User: The target is a protein adenylyltransferase from Bacillaceae.

Target sequence: MSRYQSNSSYCYEGTDILINKFNIRNQAKLDELEKLYTMLRLAQLSEREPLNEFSSHSFKEIHRIIFGDIYSFAGEFRTEGISKGTSFFAHPSFINEEAERIFNELNEEHLLKGLPVEKFAHRLSYFLSELNALHPFREGNGRTIRELARQIALKSHYELDWSKASSKETIEAFIQSFHGKLYDLSSLIFRCIC

Starting minibinder: MRRRLSSDDYKELWKKLSKLSGEDPFEIVFAAMNWYVENNDDDDIDLNDLLKLHLVVLEYEPEKDDDDDKDDGDDTRRLISRIMKIVKAAMA

In silico complex, binder last:
């Protein structure tokens, strides 16, 4: 079962191709153009100061910055259900409340400030796992979650460099975290800092 | 074949990019990338052309010391000139 349904309001009618600001109807071309635009937006973000607050609002703002050149849904939580294989992510009606719960908990933990790096990596892995399981955007969850993590780490004066791990290793760590196993993601975050 | 553009089309692009002088250099490059994509059919879009524009901003180094004579406006003009050279070559 594909991740996206062909009759989704996010896609051009009869296709799995996301409606985009360039009206590109070829999936391979859209993928390539999206990659270039988002890479440059992430480079721009890396030259800016991190956000001063971390909430559902700031999480949406990161997504808006990364994807706003390409998609009109950038910065908005999805309004449709999505699935991966036979697993379904949270129903859209619960997304706002769940995101608020996650960020409230993060803020109650003072953005993980003052933790030694091993504990920081462990606690960060929990929050990233929760956001990944929620999967609140139609597309771009991974890149947005990783940039959020980079900014949270910077507030604790840790430089989290995701390029220190392969894409395969990173994907597998997030898959394990979806199934409740945080060790690989925690270990990966620790290595990407140290 | 890419559609051919007149010198007036390039003058309008130059004006558009120049209005962004003083903005984040990334925004000037995004404006050029958007213009390139909007002025090509999907089949004519060459990712190498977009990559060249991408690299211009990553290699952009505004003047860091005061040994030169010009203000930041001259640095922005050099950036835009490099962008226009790439776009003209890409659209030829």
């Amino acid at each position: 079962m594909s991740r996206y349904q062909s009759n989704s309001s996010y896609c051009y009618e009869g296709t799995d191709i996301l409606i985009n600001k360039f009206n590109i109807r070829n999936q391979a071309k859209l993928d390539e153009l999206e990659k270039l635009y988002t890479m440059l937006r992430l480079a721009q973000l890396s030259e800016r100061e991190p956000l001063n607050e971390f909430s559902s609002h700031s999480f949406k703002e990161i997504h808006r910055i990364i994807f706003g050149d390409i998609y009109s849904f950038a910065g908005e939580f999805r309004t449709e259900g999505i699935s991966k294989g036979t697993s379904f992510f949270a129903h859209p009606s619960f997304i706002n409340e769940e995101a608020e719960r996650i960020f409230n908990e993060l803020n109650e933990e003072h953005l993980l400030k003052g933790l030694p790096v091993e504990k920081f990596a462990h606690r960060l892995s929990y929050f990233l796992s929760e956001l990944n399981a929620l999967h609140p955007f139609r597309e771009g969850n991974g890149r947005t979650i990783r940039e959020l993590a980079r900014q949270i780490a910077l507030k604790s004066h840790y430089e989290l460099d995701w390029s220190k791990a392969s894409s395969k290793e990173t994907i597998e760590a997030f898959i394990q975290s979806f199934h409740g196993k945080l060790y690989d993601l925690s270990s990966l975050i620790f290595r990407c800092i140290c | 074949m890419r559609r051919r553009l007149s010198s007036d089309d390039y003058k309008e692009l130059w004006k558009k990019l120049s209005k962004l002088s003083g903005e984040d250099p990334f925004e000037i490059v995004f404006a050029a990338m958007n213009w390139y994509v909007e002025n090509n059919d999907d089949d004519d879009i060459d990712l190498n052309d977009l990559l060249k524009l991408h690299l211009v901003v990553l290699e952009y180094e505004p003047e860091k010391d005061d040994d030169d004579d010009k203000d930041d406006g001259d640095d922005t003009r050099r950036l835009i000139s490099r962008i226009m050279k790439i776009v003209k070559a890409a659209m030829a």

Expert: All structures here are modeled, so every effect on binding is a prediction rather than a measurement.

User: What does D24S+E27Q do to the binder?

Expert: Predicted affinity falls sharply. In the starting design, which is our template, D24 forms a salt bridge with target R48, E27 forms one with target R41, and both hydrogen-bond to target Q44. Serine and glutamine remain polar but lack the negative charge that complements those arginines. That probably matters, though the mutant has no reliable placement on the target, and the two changes cannot be separated.

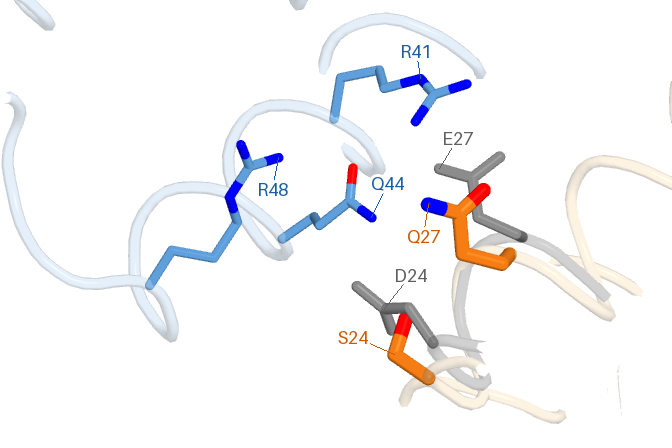
D24S+E27Q near target R41, Q44 and R48, with old side chains in gray, new ones in orange and target residues in blue. These views use one predicted model apiece and draw its polar contacts as dashes; the text goes by what most predictions agree on, which may be fewer bonds.

User: What about V37L, in the binder's second helix?

Expert: This mutant is predicted to bind worse. The valine rests against target F22 and L33, and leucine keeps both while also reaching target Y37. Contacts shift elsewhere, with gains and losses that include binder N34's backbone hydrogen bond with target Y37 disappearing. The larger side chain may nudge its neighbors out of place.

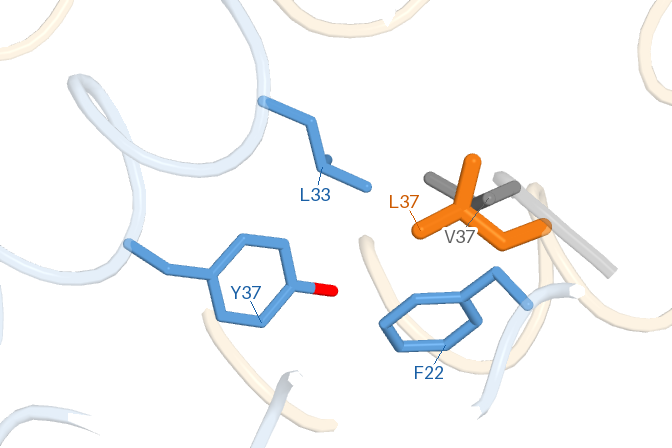
V37L beside target F22, L33 and Y37.

User: How does L51R fare, in the third helix?

Expert: It gives a predicted loss. The leucine only grazes target L36, and arginine finds no lasting partner. Binder R82 gains a salt bridge with target E47, but binder D24 loses its bridge with target R48, and binder F26 leaves target L40. A charge may sit poorly beside this nonpolar surface.

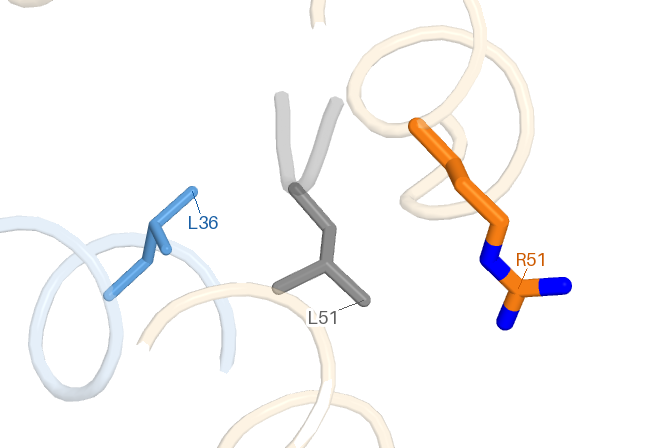
L51R near target L36.

User: And D42G, in the loop between those helices?

Expert: Predicted affinity is essentially unchanged, so the template stays. The aspartate lies against target I24 and hydrogen-bonds to the backbone of target R25, whereas glycine merely brushes target I24 and K29. Binder D43 picks up a backbone hydrogen bond with target K29, which may compensate.

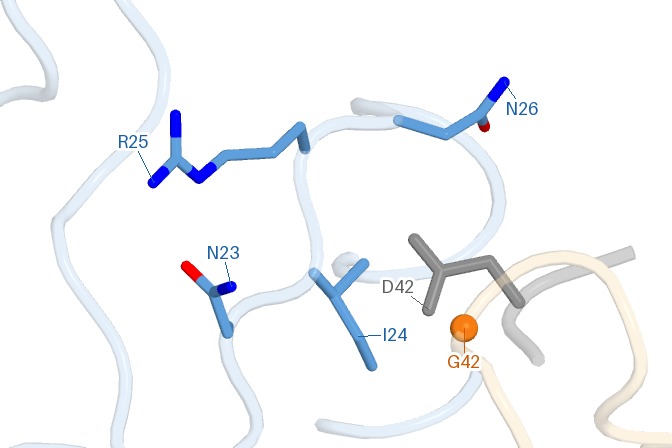
D42G alongside target N23, I24, R25 and N26.

User: What happens with E27L+V57I?

Expert: The pair is expected to reduce affinity greatly. Leucine cannot reproduce E27's salt bridge with target R41 or its hydrogen bond to target Q44, and isoleucine adds bulk where binder V57 meets target L40. No dependable complex emerges. Losing the glutamate is a plausible cause, but V57I could contribute too.

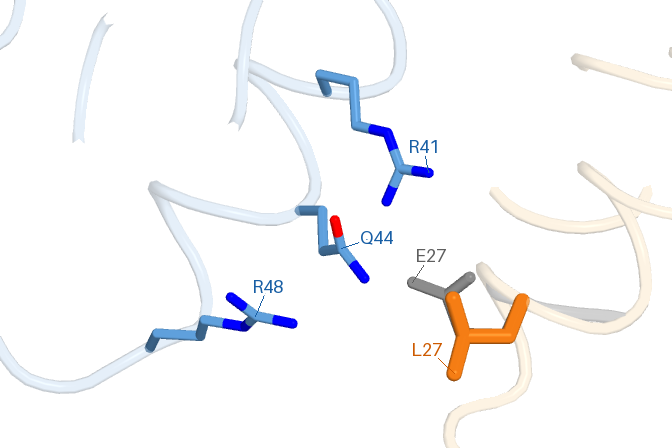
E27L near target R41, Q44 and R48, with the mutant overlaid on the template's pose.

User: What is the effect of F26M+F30Q?

Expert: The mutant is predicted to bind far more weakly. In the template's second helix, F26 covers target L40, A43, Q44 and E47, while F30 lies across target Y37, L40 and R41. Flexible methionine and polar glutamine replace both rings, and the binder's position becomes uncertain. I infer that this stretch needs well-fitting nonpolar surface, without knowing which change costs more.

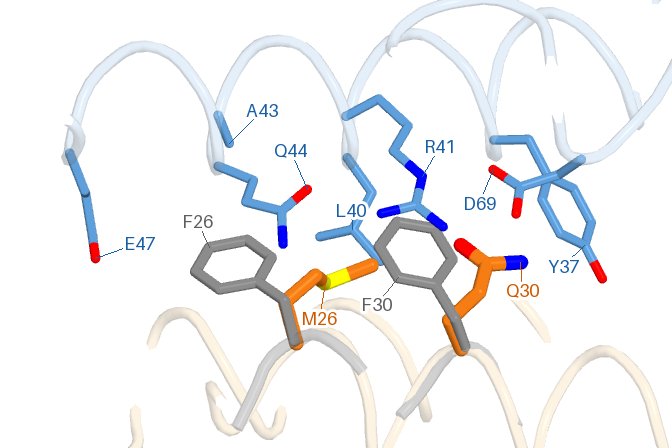
F26M+F30Q overlaid on the template's pose, near target Y37, L40, R41, A43, Q44, E47 and D69.

User: Back in the loop, what does I45Y do?

Expert: Predicted affinity falls. With isoleucine, this position makes a backbone hydrogen bond with target K29. Tyrosine instead settles against target I24 and L33, and that bond is gone. Accommodating the ring may move the loop, giving up more than the new packing returns.

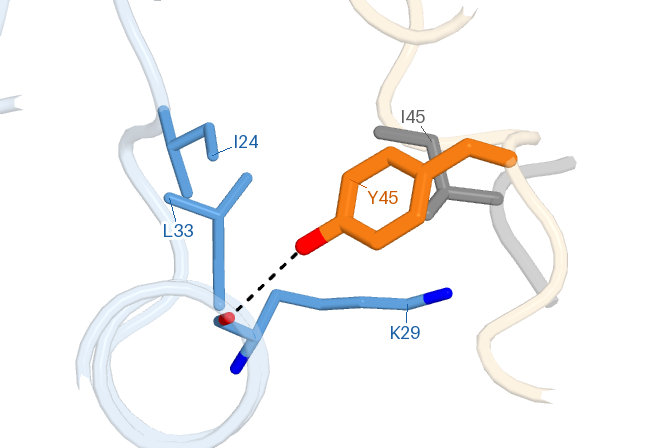
I45Y among target I24, K29 and L33.

User: How about D42E+L47I?

Expert: This mutant is predicted to bind more tightly, and it becomes the template. Glutamate keeps the aspartate's contact with target I24 and its hydrogen bond to the backbone of target R25, then adds one to the backbone of target N26. Its extra methylene plausibly lets the carboxylate reach farther along that loop. In the third helix, I47 still touches target E32 but trades target L36 for L33. The gain belongs to the pair, since neither change is seen alone.

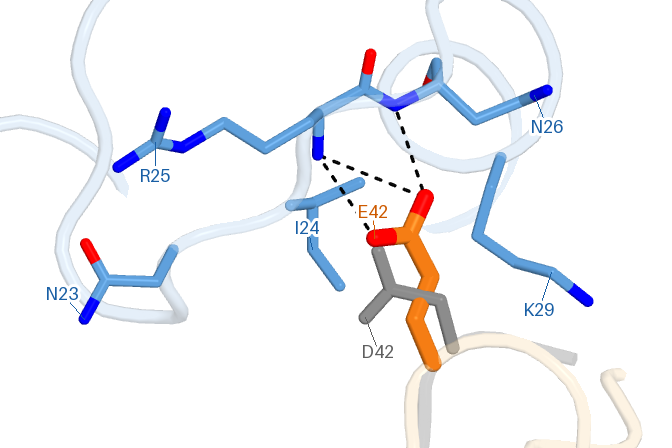
D42E next to target N23, I24, R25, N26 and K29.

User: What does E42D+I45V do on that template?

Expert: It is predicted to bind worse. The shorter D42 still touches target I24 but loses the hydrogen bonds to the backbone of target R25 and N26. V45 preserves isoleucine's backbone bond with target K29, while farther off, binder D24 loses its hydrogen bond to target Q44. This fits the idea that glutamate's reach helps, although the smaller valine may share responsibility.

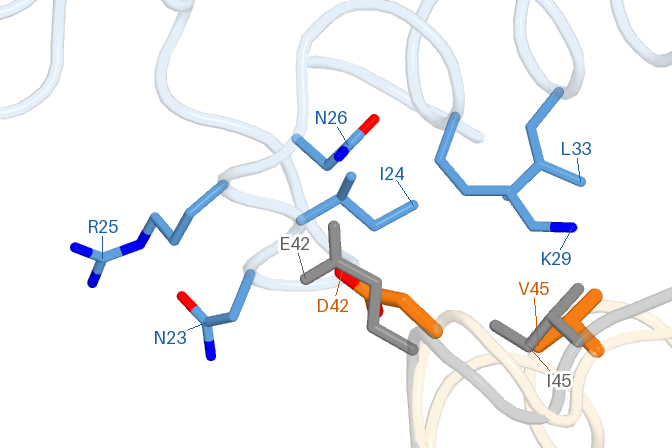
E42D+I45V with target N23, I24, R25, N26, K29 and L33.

User: And F26N+E27Y?

Expert: The result is a large predicted loss. Small, polar asparagine replaces the ring covering target L40 and A43, and tyrosine removes the charge paired with target R41. The modeling cannot place this mutant with any certainty, so new contacts cannot be read. Either change might account for the drop.

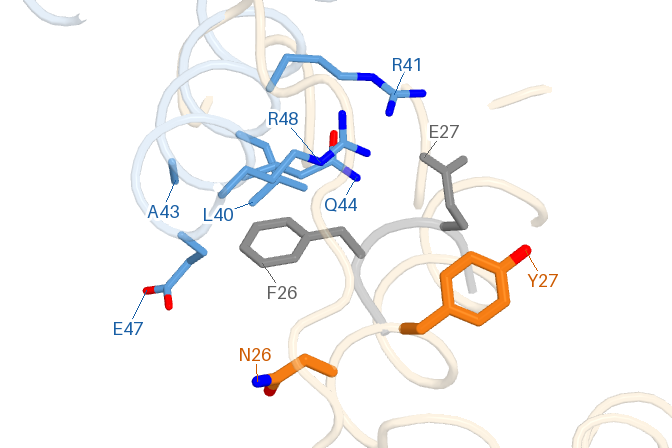
F26N+E27Y superposed on the template's pose, near target L40, R41, A43, Q44, E47 and R48.

User: What about F30Y by itself?

Expert: Predicted affinity drops steeply. Phenylalanine contacts target Y37, L40 and R41, and tyrosine retains L40 and R41 but loses Y37. That alone hardly explains so large an effect. Perhaps the added hydroxyl has too little room, or is shielded from water without finding a hydrogen-bond partner.

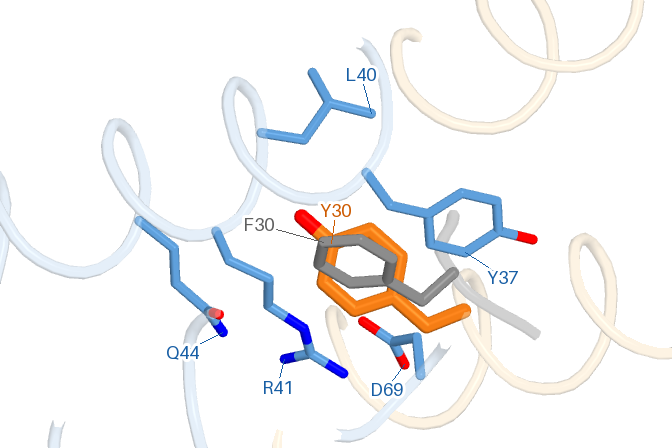
F30Y amid target Y37, L40, R41, Q44 and D69.

User: How does H54N turn out, in the third helix?

Expert: It is expected to enhance affinity, and it joins D42E and L47I in the template. The histidine leans on target L40, whereas asparagine only skims target L36. The new interactions lie elsewhere: binder E42 gains a backbone hydrogen bond with target K29, binder I45 rests against that lysine, and binder R78 forms a salt bridge with target E47. Some contacts with target F22 and Y37 are lost. Removing the ring may let the binder seat itself more favorably.

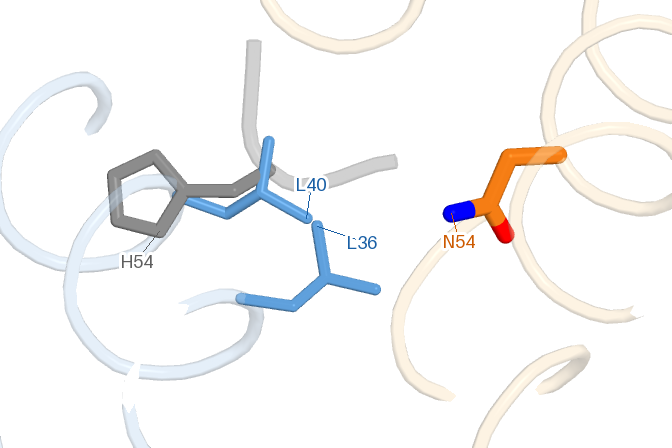
H54N near target L36 and L40, with the earlier binder overlaid on the new pose.

User: What does R82Y do, in the fourth helix?

Expert: Predicted binding stays about level, and the template keeps arginine. R82 touches target A43 and hydrogen-bonds to its backbone, bonds to target S46, and makes a salt bridge with target E47. Tyrosine retains a hydrogen bond to S46 and lies against A43 and E47. Ring packing apparently offsets the lost polar interactions, so a positive charge seems optional here.

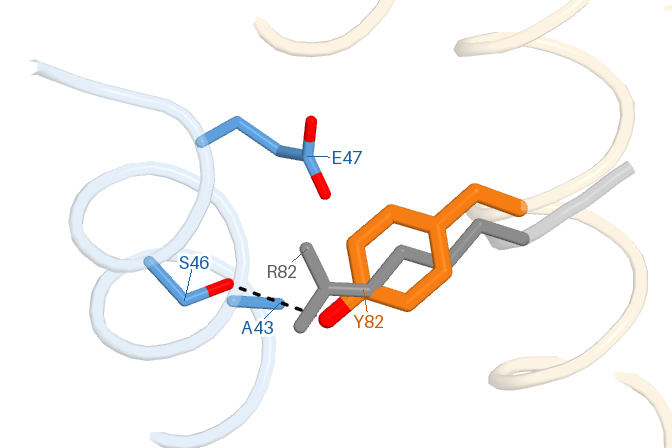
R82Y beside target A43, S46 and E47.

User: And V37Y?

Expert: The mutant is predicted to bind more weakly. In this template the valine touches target F22. The binder's new tyrosine also reaches target L33 and Y37, but binder I45 no longer rests against target K29. As with leucine, a bigger residue touches more of the target while a contact nearby is lost, suggesting that space is limited.

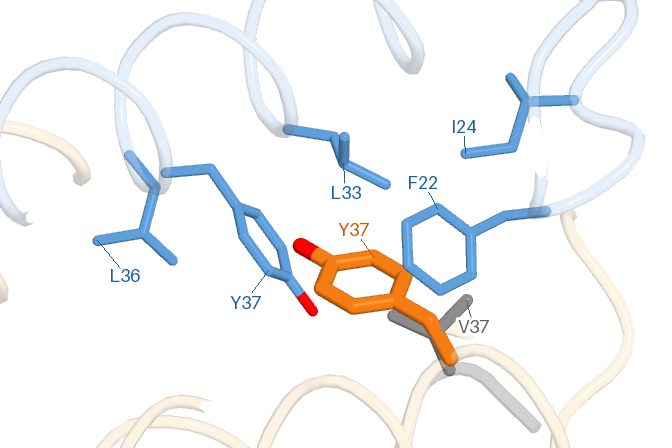
V37Y surrounded by target F22, I24, L33, L36 and Y37.

User: What comes of E42R+L50Q?

Expert: Together they give a predicted loss. E42 lies along target I24 and R25 and has hydrogen bonds with target R25, N26 and K29, all involving backbone atoms. Arginine gives these up, touches target N23 and brings its positive charge close to target R25. In the third helix, polar Q50 keeps only a faint version of leucine's contact with target L36. Charge repulsion and poorer nonpolar packing may both contribute.

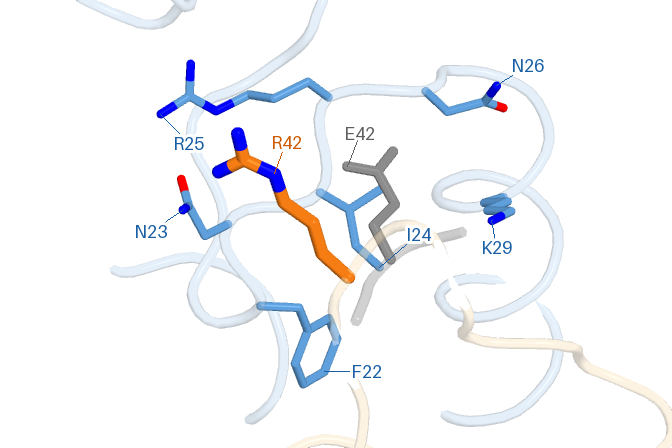
E42R near target F22, N23, I24, R25, N26 and K29.

User: What is the outcome for F30I+M33E?

Expert: Affinity is expected to fall a long way. F30 and M33 both cover target Y37 and L40, with M33 extending to target L36. Isoleucine branches close to the backbone and differs in shape from the ring, while glutamate puts a charge against a hydrophobic patch. Either could be disruptive, and there is no trustworthy bound arrangement to tell them apart.

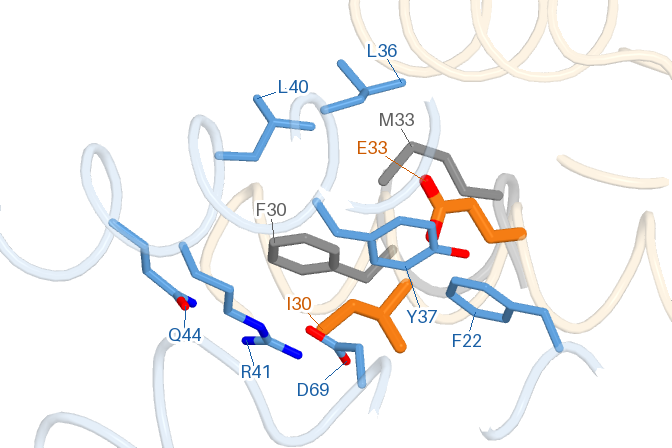
F30I+M33E placed on the template's pose, near target F22, L36, Y37, L40, R41, Q44 and D69.

User: How does F30L+I47R compare?

Expert: Predicted affinity is much the same, so neither change is carried forward. L30 keeps phenylalanine's contacts with target Y37, L40 and R41. R47 stays against target E32 but drops isoleucine's contact with target L36. Elsewhere, binder V37 and L50 gain packing with target L33, while binder R78 loses its salt bridge with target E47. Position 30 evidently can do without an aromatic ring in this pairing, though the two changes could be offsetting each other.

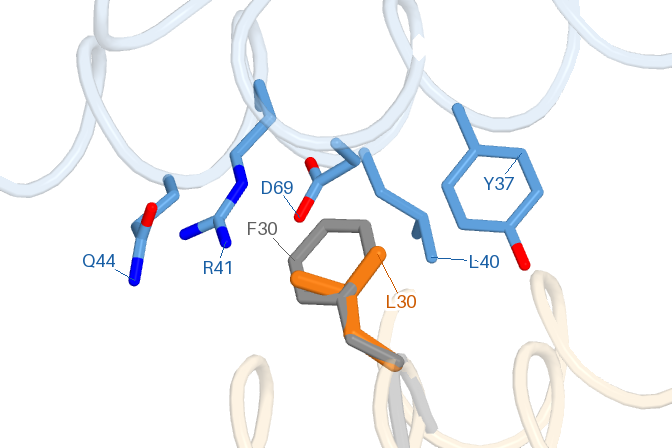
F30L amid target Y37, L40, R41, Q44 and D69.

User: Which design is best overall?

Expert: The template carrying D42E+L47I+H54N, which is predicted to bind far better than the starting design and has a confidently modeled interface.

Its sequence: MRRRLSSDDYKELWKKLSKLSGEDPFEIVFAAMNWYVENNDEDDIDINDLLKLNLVVLEYEPEKDDDDDKDDGDDTRRLISRIMKIVKAAMA

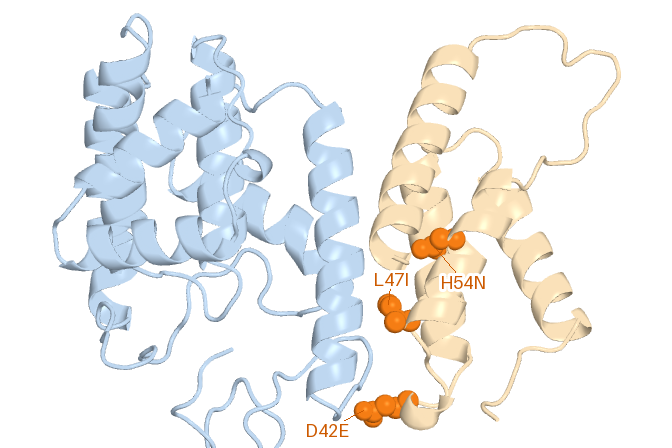
The whole final complex, with the target in pale blue, the binder in pale orange and the side chains that differ from the start as orange spheres.

User: What does this target want from a binder?

Expert: The predictions favor a nonpolar face against target L36, Y37 and L40, supplied by binder F26, F30 and M33 and supported by I47, L50, L51 and I86. Position 30 suits phenylalanine, and leucine is tolerated alongside I47R. Next to this core, they favor acidic binder residues: E27 pairs with target R41, and both it and D24 hydrogen-bond to target Q44. The evidence for positions 24, 26, 27 and 33 comes only from paired changes.

At one end, the favored combination has binder E42 reaching the backbone of target R25 and N26, with I45 against target K29. At the other, binder R78 and R82 meet target E47, although tyrosine serves about as well at 82. Compact side chains are preferred at binder positions 37 and 54, namely valine and asparagine.

The predictions argue against tyrosine at binder positions 30 and 45, extra bulk at 37 and arginine at 51. Less directly, they also discourage removing the acids near target R41 and Q44, placing a positive charge beside target R25, and putting polar side chains onto the hydrophobic core.